This nanobody has to grip a surface of mixed character. Exposed strands offer greasy and aromatic side chains beside open backbone, a neighbouring helix carries both acidic and basic residues, and a loop adds a further aromatic ring. A good binder must cover the hydrophobic patches while giving the polar groups partners. The target is a YgiT-type zinc finger domain-containing protein. Every structure here is modelled, and every effect on binding is a calculated interface score, not a laboratory measurement.

Target sequence: MKPDRCSFCKGRIVKGETEFMVRVGPELLVIRDIPAYVCEGCGEAYYTPDISRKIDRIMERFHESKLRVHPIAAGELGMQEVQEEIRIPA

Starting nanobody: EVQLVESGGGLVQPGGSLRLSCVGSGRYTYMGIAGWYRQAPGQEPEFLARIGSKGNTDYADSVKGRFTISRDLAKSTVYLQMDYLKPEDTAVYYCNAEVGPHREEAWGQGTQVTVSS

Co-folded model of the target and the binder:
């Protein structure tokens, strides 16, 4: 359902596409090219009920390892874990 | 189903600082628009700050310049940095967020912040 105005910034809502990023267990899933109503001012996305149910289904099937995905490169580290490796010589 | 858990509250002296955290947990952890509220005994809940999915922020006039909301979308975490704390900031602090593509609202159980000598 398309709102008249953005609930966050009251900006104009237009038809477009967005990304949905969600943590599924230890993994991060990015769903691209989702049809949505998008606020021109702040980028908030509003989904139809049908699209929301599809997003739920994608997350479920991803969790069950039943979807093929395109891997993307990401890395996470804590600064404390690498302090010796990044020590700046005097 | 996402559960929200606040942490970082405690006792602090006037003029001090605290950083509150709100972590989403569950099988699928997504947080859309998120915010912080507080409630002191005998008072109505007070909106403090909210942050959008793209990082845009909105603050109550009573806390502008002292409180800063931020987020880490990859970790499903929202933060409230509180500086220059005053005794009147004493309250239970609650986070809320829209959790999932249906924009259903979830609330944490709250964390106590006490500002006293």
């Amino acid at each position: 359902m398309k709102p008249d105005r953005c609930s966050f910034c009251k900006g104009r809502i237009v038809k477009g596409e967005t990304e949905f990023m969600v943590r599924v267990g230890p993994e991060l899933l990015v769903i691209r090219d989702i049809p949505a109503y998008v606020c021109e001012g702040c980028g908030e996305a509003y989904y139809t009920p049908d699209i929301s149910r599809k997003i739920d289904r994608i997350m479920e099937r991803f969790h069950e390892s039943k979807l093929r995905v395109h891997p993307i490169a990401a890395g996470e580290l804590g600064m404390q874990e690498v302090q010796e490796e990044i020590r700046i010589p005097a | 189903e996402v559960q929200l858990v606040e942490s970082g509250g405690g006792l602090v002296q006037p003029g001090g600082s605290l950083r509150l955290s709100c972590v989403g947990s569950g099988r699928y952890t997504y947080m859309g628009i998120a915010g912080w509220y507080r409630q002191a005994p005998g008072q109505e809940p007070e909106f403090l700050a909210r942050i959008g999915s793209k990082g845009n922020t909105d603050y109550a006039d009573s806390v502008k310049g002292r409180f800063t909301i931020s987020r880490d979308l990859a970790k499903s975490t929202v933060y409230l940095q509180m500086d220059y704390l005053k005794p009147e900031d004493t309250a239970v602090y609650y986070c809320n967020a829209e959790v999932g593509p249906h924009r259903e609202e979830a609330w944490g159980q709250g964390t106590q912040v006490t500002v006293s000598s």

Numbering runs sequentially along each chain. In the starting model, CDR1 of the binder lies along target strand residues Phe20 to Val24 and reaches His63 on a helix. CDR2 sits over Phe8 and Glu44, while CDR3 spans Tyr46, Tyr47 and the helix from Ser52 to Asp56. This design is the first reference.

## Variant 1: R50E and R103M

With R50E in CDR2 and R103M in CDR3, predicted binding is much worse, and the reference stays. In the reference, the Arg50 side chain hydrogen-bonds to the backbone of the target's Ser7 and Phe8, and Arg103 does the same with Ala45 while lying against Tyr46. No reliable placement emerges for either new residue. Glu reverses one charge and Met removes the other, which probably costs polar contacts, but the pair cannot be separated.

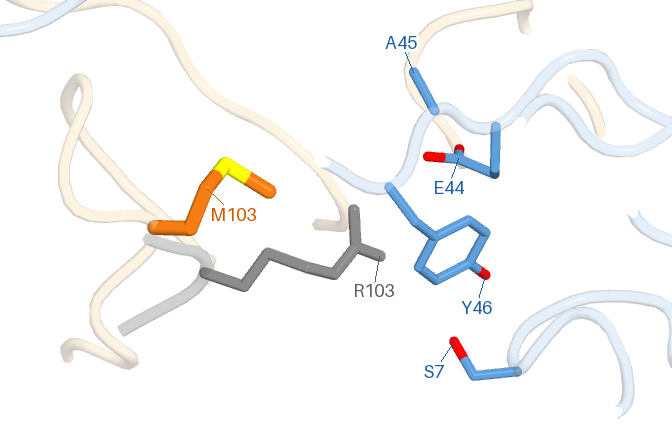
Close-up of R103M laid onto the earlier pose, near Ser7, Glu44, Ala45 and Tyr46; old side chain gray, new one orange, target residues blue. The close-ups each come from a single predicted structure, whose polar contacts are dashed; only those that persist from model to model count as bonds in the text.

## Variant 2: Y28V and Y30W

Y28V and Y30W, both in CDR1, together make a variant far inferior by the score, so the reference is kept. Tyr28 touches the target's Val24, Met59, Glu60 and His63, and Tyr30 covers Phe20 and Val22. The model does not place Val28 or Trp30 dependably. Val has less surface than Tyr and no ring, and Trp is bulkier; either change could be responsible.

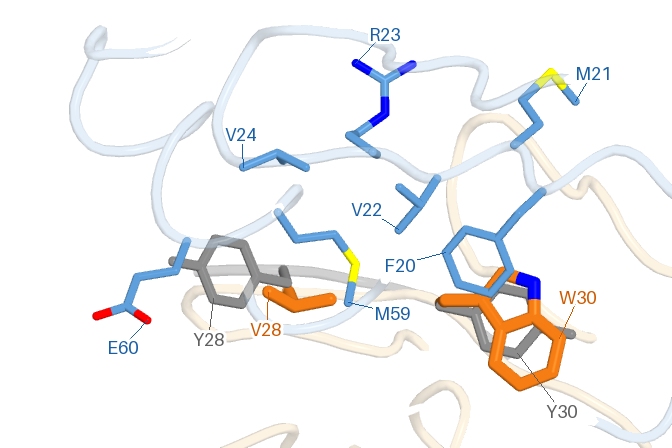
Close-up of Y28V and Y30W near Phe20, Met21, Val22, Arg23, Val24, Met59 and Glu60.

## Variant 3: R27S and D58R

The combination of R27S in CDR1 and D58R in CDR2 is predicted to bind worse, and the reference does not change. Arg27 shares a backbone-backbone hydrogen bond with the target's Gly25 and rests on His63; Ser27 keeps only a faint touch on His63. Arg58 gains a side-chain hydrogen bond to the backbone of Phe8, where Asp58 had almost no contact. Elsewhere, Thr29 loses its backbone bond with Arg23. The new contact at position 58 apparently does not make up for the losses in CDR1.

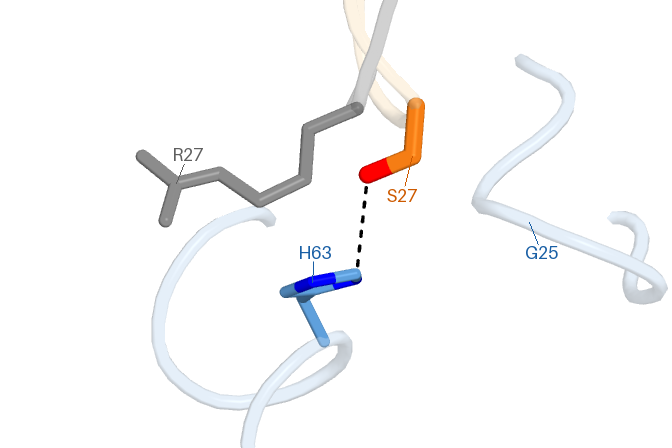
Close-up of R27S near Gly25 and His63.

## Variant 4: Y30N

Y30N in CDR1 gives reduced predicted binding, leaving the reference in place. Tyr30 contacts the target's Phe20 and Val22, whereas Asn30 reaches only Val22. Tyr28 picks up Phe20 and a hydrogen bond to Asp56, but Arg27 loses its contacts with Gly25 and His63. The smaller, more polar Asn probably covers this hydrophobic patch less well.

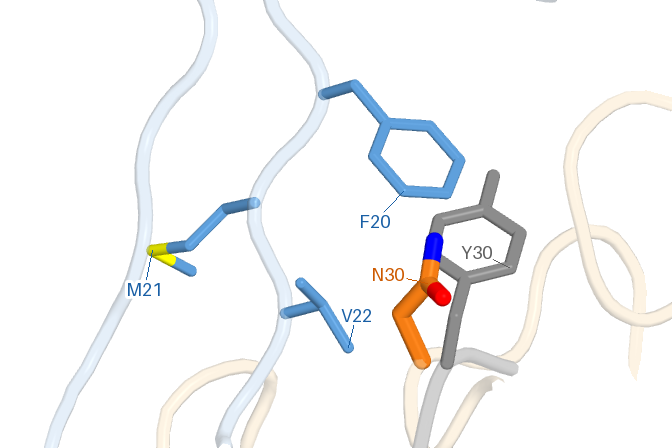
Close-up of Y30N near Phe20, Met21 and Val22.

## Variant 5: T29V

For T29V, in CDR1, predicted binding is improved, and this variant becomes the new reference. Thr29 pairs with the target's Arg23 through a backbone-backbone hydrogen bond, and Val29 keeps it, as expected for a bond that does not use the side chain. The backbone bond between Arg27 and Gly25 is lost. The listed contacts therefore do not account for the gain.

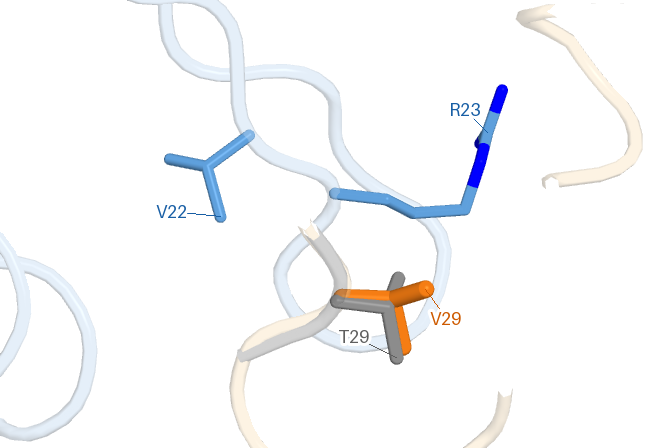
Close-up of T29V near Val22 and Arg23.

## Variant 6: R27M and S53Y

Placing R27M in CDR1 and S53Y in CDR2 makes predicted binding far worse; the reference remains the T29V design. Arg27 lies against the target's His63, and Ser53 hydrogen-bonds to Glu44 through both its backbone and its side chain. Neither Met27 nor Tyr53 settles into a trustworthy position. Tyr is much larger than Ser and may crowd the Glu44 contact, though the loss of Arg27's charge could matter too.

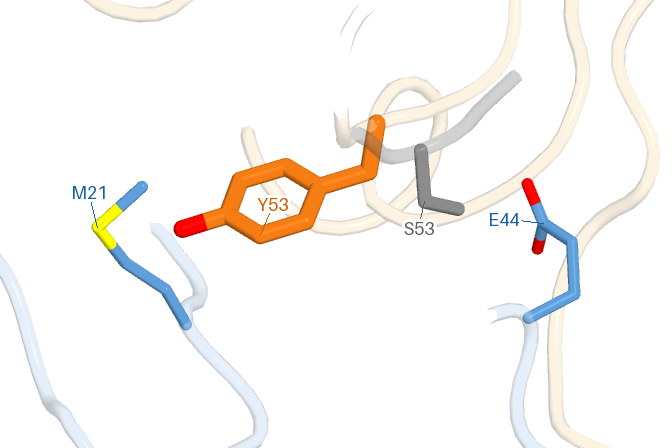
Close-up of S53Y laid onto the earlier pose, near Met21 and Glu44.

## Variant 7: P101F

P101F, in CDR3, is much inferior by the score, and the reference is retained. Pro101 touches the target's Phe20, Tyr47, Ser52 and Ile55 and makes a backbone hydrogen bond to Ser52. Phe101 preserves all of this, and Arg103 even gains a salt bridge with Glu44. CDR1 suffers, however: Val29 loses its backbone bond with Arg23, Tyr28 leaves Val24 and Tyr30 leaves Val22. The larger ring may push the loops out of register.

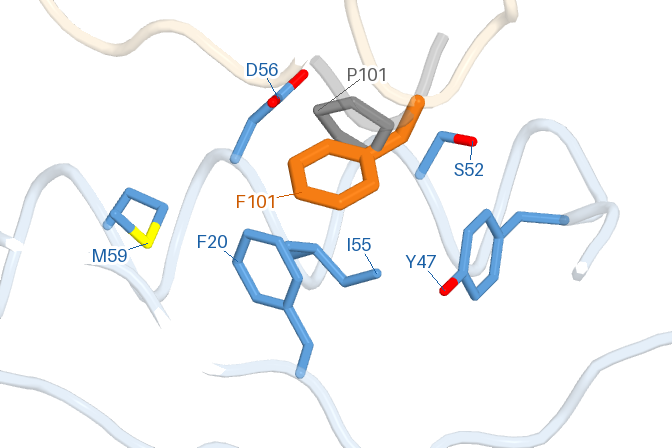
Close-up of P101F near Phe20, Tyr47, Ser52, Ile55, Asp56 and Met59.

## Variant 8: P101S

With P101S at the same CDR3 position, predicted binding is essentially unchanged, so the reference is not replaced. Ser101 keeps Pro101's contacts with the target's Phe20, Tyr47, Ser52 and Ile55 and its backbone bond to Ser52, and its side chain adds another hydrogen bond there. Arg103 gains a salt bridge with Glu44, while His102 leaves Arg53. A small polar residue seems to fit, but the extra bonds bring no predicted benefit.

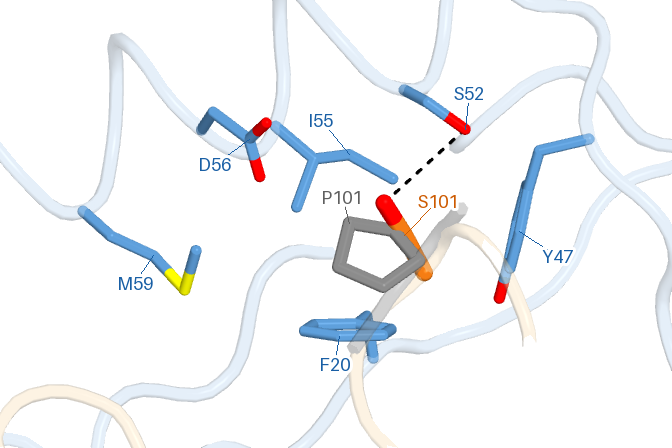
Close-up of P101S near Phe20, Tyr47, Ser52, Ile55, Asp56 and Met59.

## Variant 9: G52D

G52D in CDR2 is predicted to bind much worse, and the reference stands. Gly52 only grazes the target's Phe8 and Glu44, and Asp52 finds no dependable placement. An added negative charge close to Glu44 is likely to be repelled.

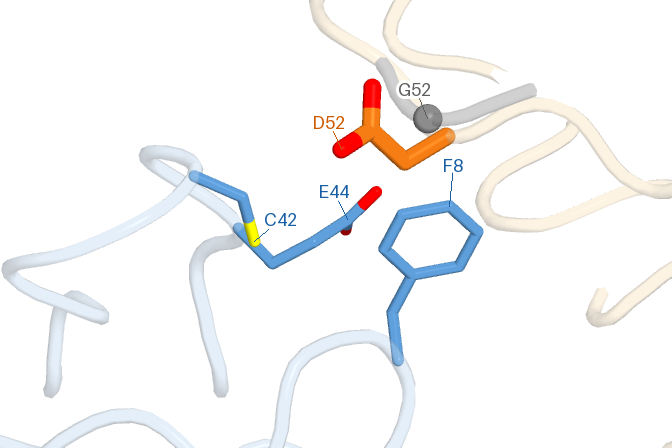
Close-up of G52D near Phe8, Cys42 and Glu44.

## Variant 10: R50M

R50M, a single CDR2 mutation, sharply reduces predicted binding; the reference carries on. Arg50's side chain hydrogen-bonds to the backbone of the target's Ser7 and Phe8 and also covers Phe8. Met50 is not placed with any confidence. Met has length and greasiness but cannot supply Arg's hydrogen bonds, which suggests that polarity matters here.

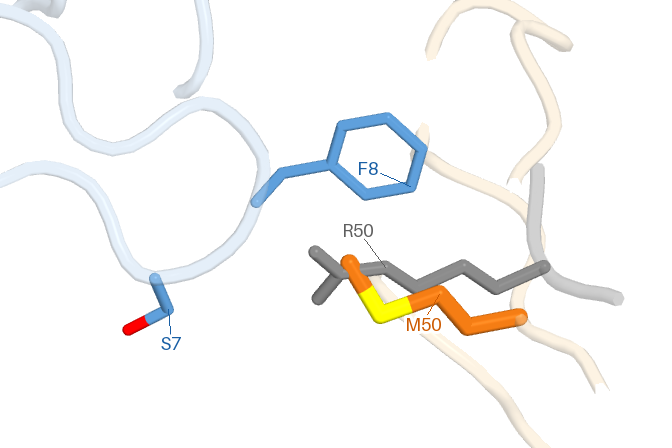
Close-up of R50M near Ser7 and Phe8.

## Variant 11: P101A

P101A in CDR3 leaves predicted binding about level with the reference, which is kept. Ala101 gives up Pro101's contact with the target's Tyr47 but still meets Phe20, Ser52 and Ile55 and holds the backbone bond to Ser52. Arg103 gains a salt bridge with Glu44, and His102 loses Arg53. These gains and losses may roughly cancel.

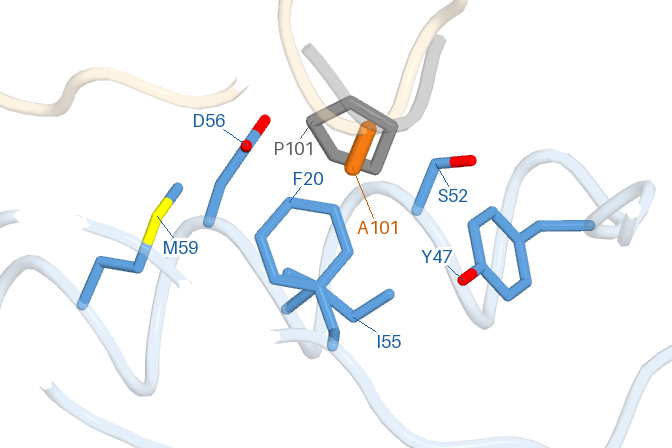
Close-up of P101A near Phe20, Tyr47, Ser52, Ile55, Asp56 and Met59.

## Variant 12: G52D and P101M

Combining G52D in CDR2 with P101M in CDR3 yields far worse predicted binding, and the reference holds. Neither Asp52, beside the target's Phe8 and Glu44, nor Met101, beside Phe20, Tyr47, Ser52 and Ile55, is modelled reliably. G52D alone already gives a large drop, so its charge near Glu44 may be enough to explain this one. The contribution of Met101 stays unknown.

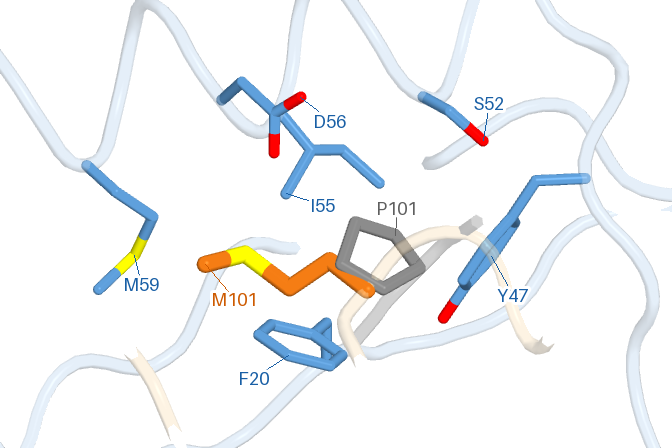
Close-up of P101M near Phe20, Tyr47, Ser52, Ile55, Asp56 and Met59.

## Variant 13: Y30R

Y30R in CDR1 is inferior by the score, and the reference is unaltered. Arg30 still covers the target's Phe20 and Val22, as Tyr30 does, and its side chain adds a hydrogen bond to the backbone of Met21. Pro101 also gains Met59, while His102 loses Arg53. On contacts alone this looks like a fair exchange, so the decline is not clearly explained.

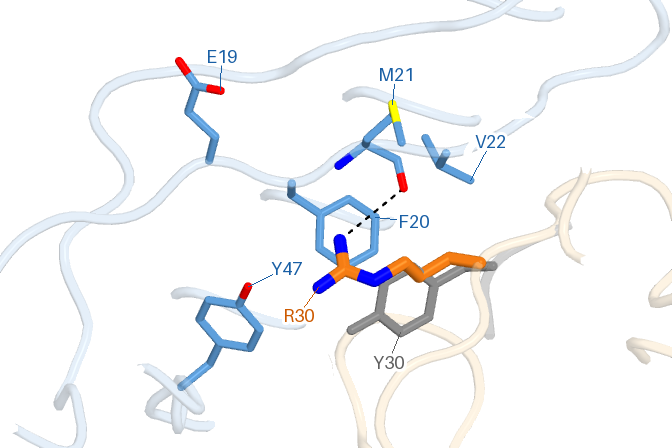
Close-up of Y30R near Glu19, Phe20, Met21, Val22 and Tyr47.

## Variant 14: V29F and V99Y

V29F in CDR1 and V99Y in CDR3 together lower predicted binding, and the reference is unchanged. The binder adopts a different pose. Val29's backbone bond with the target's Arg23 disappears, Phe29 has no steady contact, and Tyr99, replacing a Val without one, now meets Pro49. Two bulky aromatics may be hard to fit in the original arrangement, but their effects cannot be told apart.

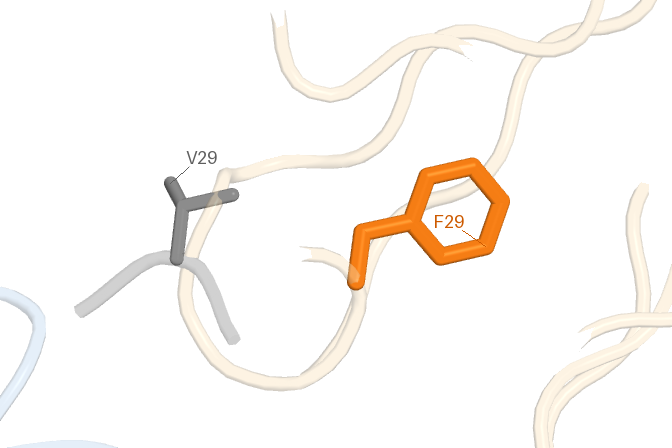
Close-up of V29F, with the old binder laid onto the new pose; no target residue is close enough to be drawn.

## Variant 15: S53T and N56A

The CDR2 pair S53T and N56A is predicted to bind better and becomes the new reference. Thr53 keeps both of Ser53's hydrogen bonds to the target's Glu44 and adds side-chain contact with it. Ala56 still touches Phe8, as Asn56 does. His102 also gains contact with Asp56, and Arg103 a hydrogen bond to the backbone of Ala45. Thr's extra methyl may help cover Glu44, though the pair shares the credit.

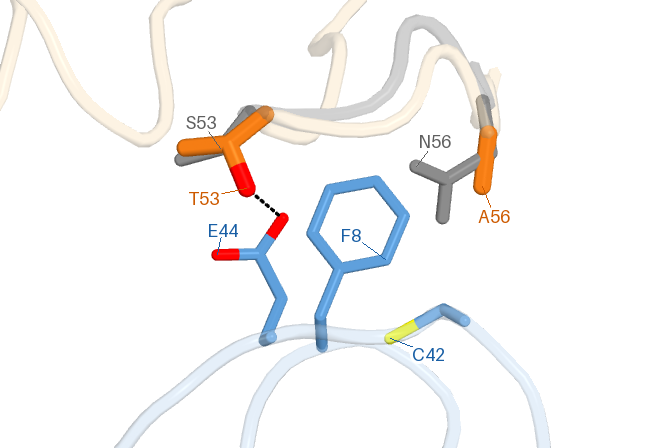
Close-up of N56A and S53T near Phe8, Cys42 and Glu44.

## Variant 16: G52A

G52A in CDR2 makes no real difference to predicted binding, and the reference remains the S53T and N56A design. Ala52 makes fuller contact with the target's Phe8 and Glu44 than Gly52 does. At the same time, Thr53 loses its packing on Glu44 and Ala56 its touch on Phe8. The small methyl group seems to be tolerated, with one set of contacts traded for another.

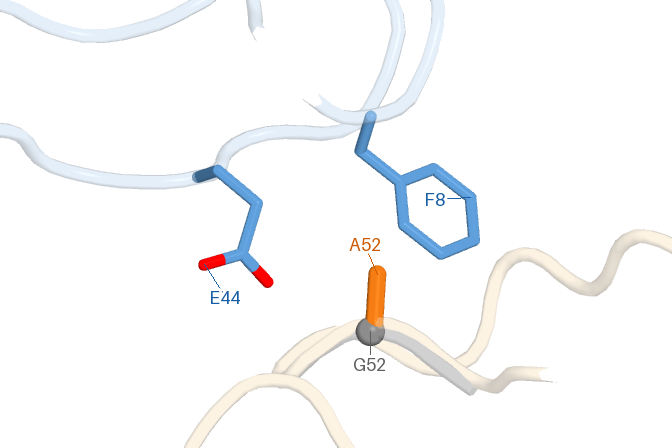
Close-up of G52A near Phe8 and Glu44.

## Variant 17: Y28L and T53I

Y28L in CDR1 with T53I in CDR2 is predicted to bind far worse, so the reference survives. Tyr28 contacts the target's Val24, Met59 and His63; Leu28 meets only Asp56. Ile53 keeps the backbone bond to Glu44 but loses the side-chain one. The pose shifts, and although Lys54 gains bonds to Glu19 and Glu44, Val29 loses Arg23. Both mutations swap a hydroxyl-bearing side chain for a purely greasy one, a poor match for acidic neighbours, but the blame cannot be divided.

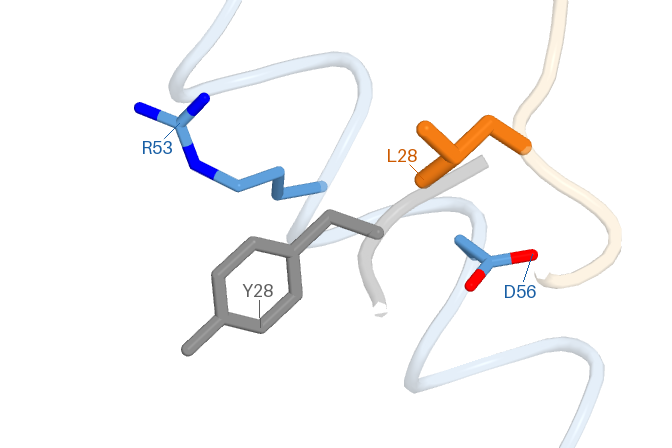
Close-up of Y28L, with the old binder laid onto the new pose, near Arg53 and Asp56.

## Variant 18: Y30N and M31I

Y30N and M31I, neighbours in CDR1, give improved predicted binding, and this variant is the new reference. Asn30 retains Tyr30's contacts with the target's Phe20 and Val22 and adds a side-chain hydrogen bond to the backbone of Met21. Neither Met31 nor Ile31 has steady contact with the target. Pro101 loses Tyr47. The added bond may help, but Y30N alone was worse in the starting design, so the benefit could depend on Ile31 or on the other changes since.

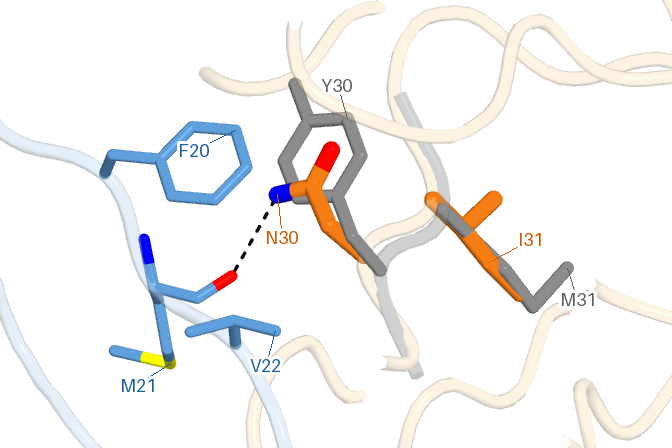
Close-up of Y30N and M31I near Phe20, Met21 and Val22.

## Variant 19: P101T and R103M

P101T and R103M, both in CDR3, bring a large drop in predicted binding, and the reference is not displaced. Thr101 keeps the target's Phe20, Ser52 and Ile55, exchanges Met59 for Tyr47 and adds a side-chain hydrogen bond to Ser52. Arg103 lies against Tyr46, whereas Met103 just brushes Met1. With the contacts at 101 largely intact, the loss of Arg103 is the likelier cause, though the pair does not prove it.

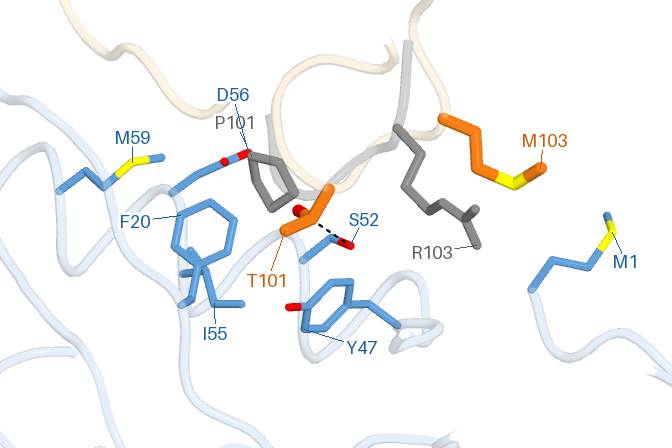
Close-up of P101T and R103M near Met1, Phe20, Tyr47, Ser52, Ile55, Asp56 and Met59.

## The final design and what the target wants

The best design overall carries T29V, Y30N, M31I, S53T and N56A, and its predicted binding is far better than that of the start.

Final nanobody: EVQLVESGGGLVQPGGSLRLSCVGSGRYVNIGIAGWYRQAPGQEPEFLARIGTKGATDYADSVKGRFTISRDLAKSTVYLQMDYLKPEDTAVYYCNAEVGPHREEAWGQGTQVTVSS

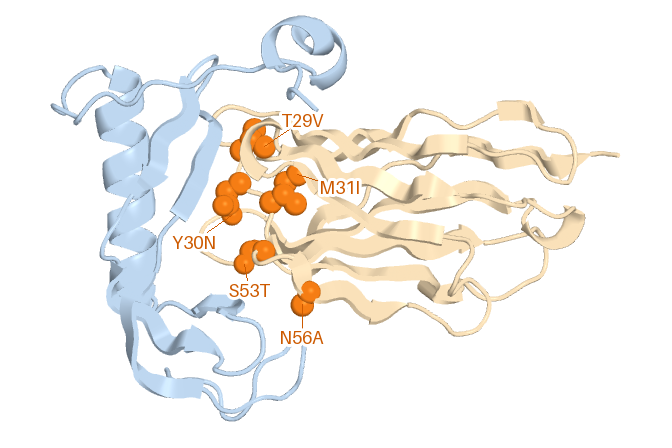
The whole final complex, target pale blue and binder pale orange, with the side chains that differ from the start as orange spheres.

The predictions favor a binder that keeps Arg at position 50, where its side chain bonds to the backbone of Ser7 and Phe8; Met alone is much worse there, and Glu fares no better in a pair. Arg103, beside Tyr46, also looks worth keeping, though Met was tried there only alongside other mutations.

Over Glu44, position 53 suits a small hydroxyl-bearing residue, Ser or Thr; Tyr and Ile both appear in much worse pairs. Position 52 should stay small and uncharged, since Ala matches Gly while Asp is strongly unfavorable. Ala at 56 is acceptable beside Phe8, but its own effect is unresolved.

In CDR1, Val is preferred to Thr at 29, where the backbone bond to Arg23 matters more than side-chain contact. Tyr28 spans Val24, Met59 and His63, and aliphatic replacements occur only in much worse pairs. Arg27, near His63, is likewise best left alone on paired evidence. At position 30, facing Phe20 and Val22, Asn is favored together with Ile31, not as a mutation to trust by itself, and Arg is worse than Tyr.

In CDR3, position 101 needs a compact residue against Phe20, Ser52 and Ile55. Pro, Ser and Ala score alike, while Phe is much worse. Above all, the predictions advise against bulk at tight positions, negative charge near Glu44, and giving up an Arg that bonds to the target's backbone. A new contact is no guarantee of a better score.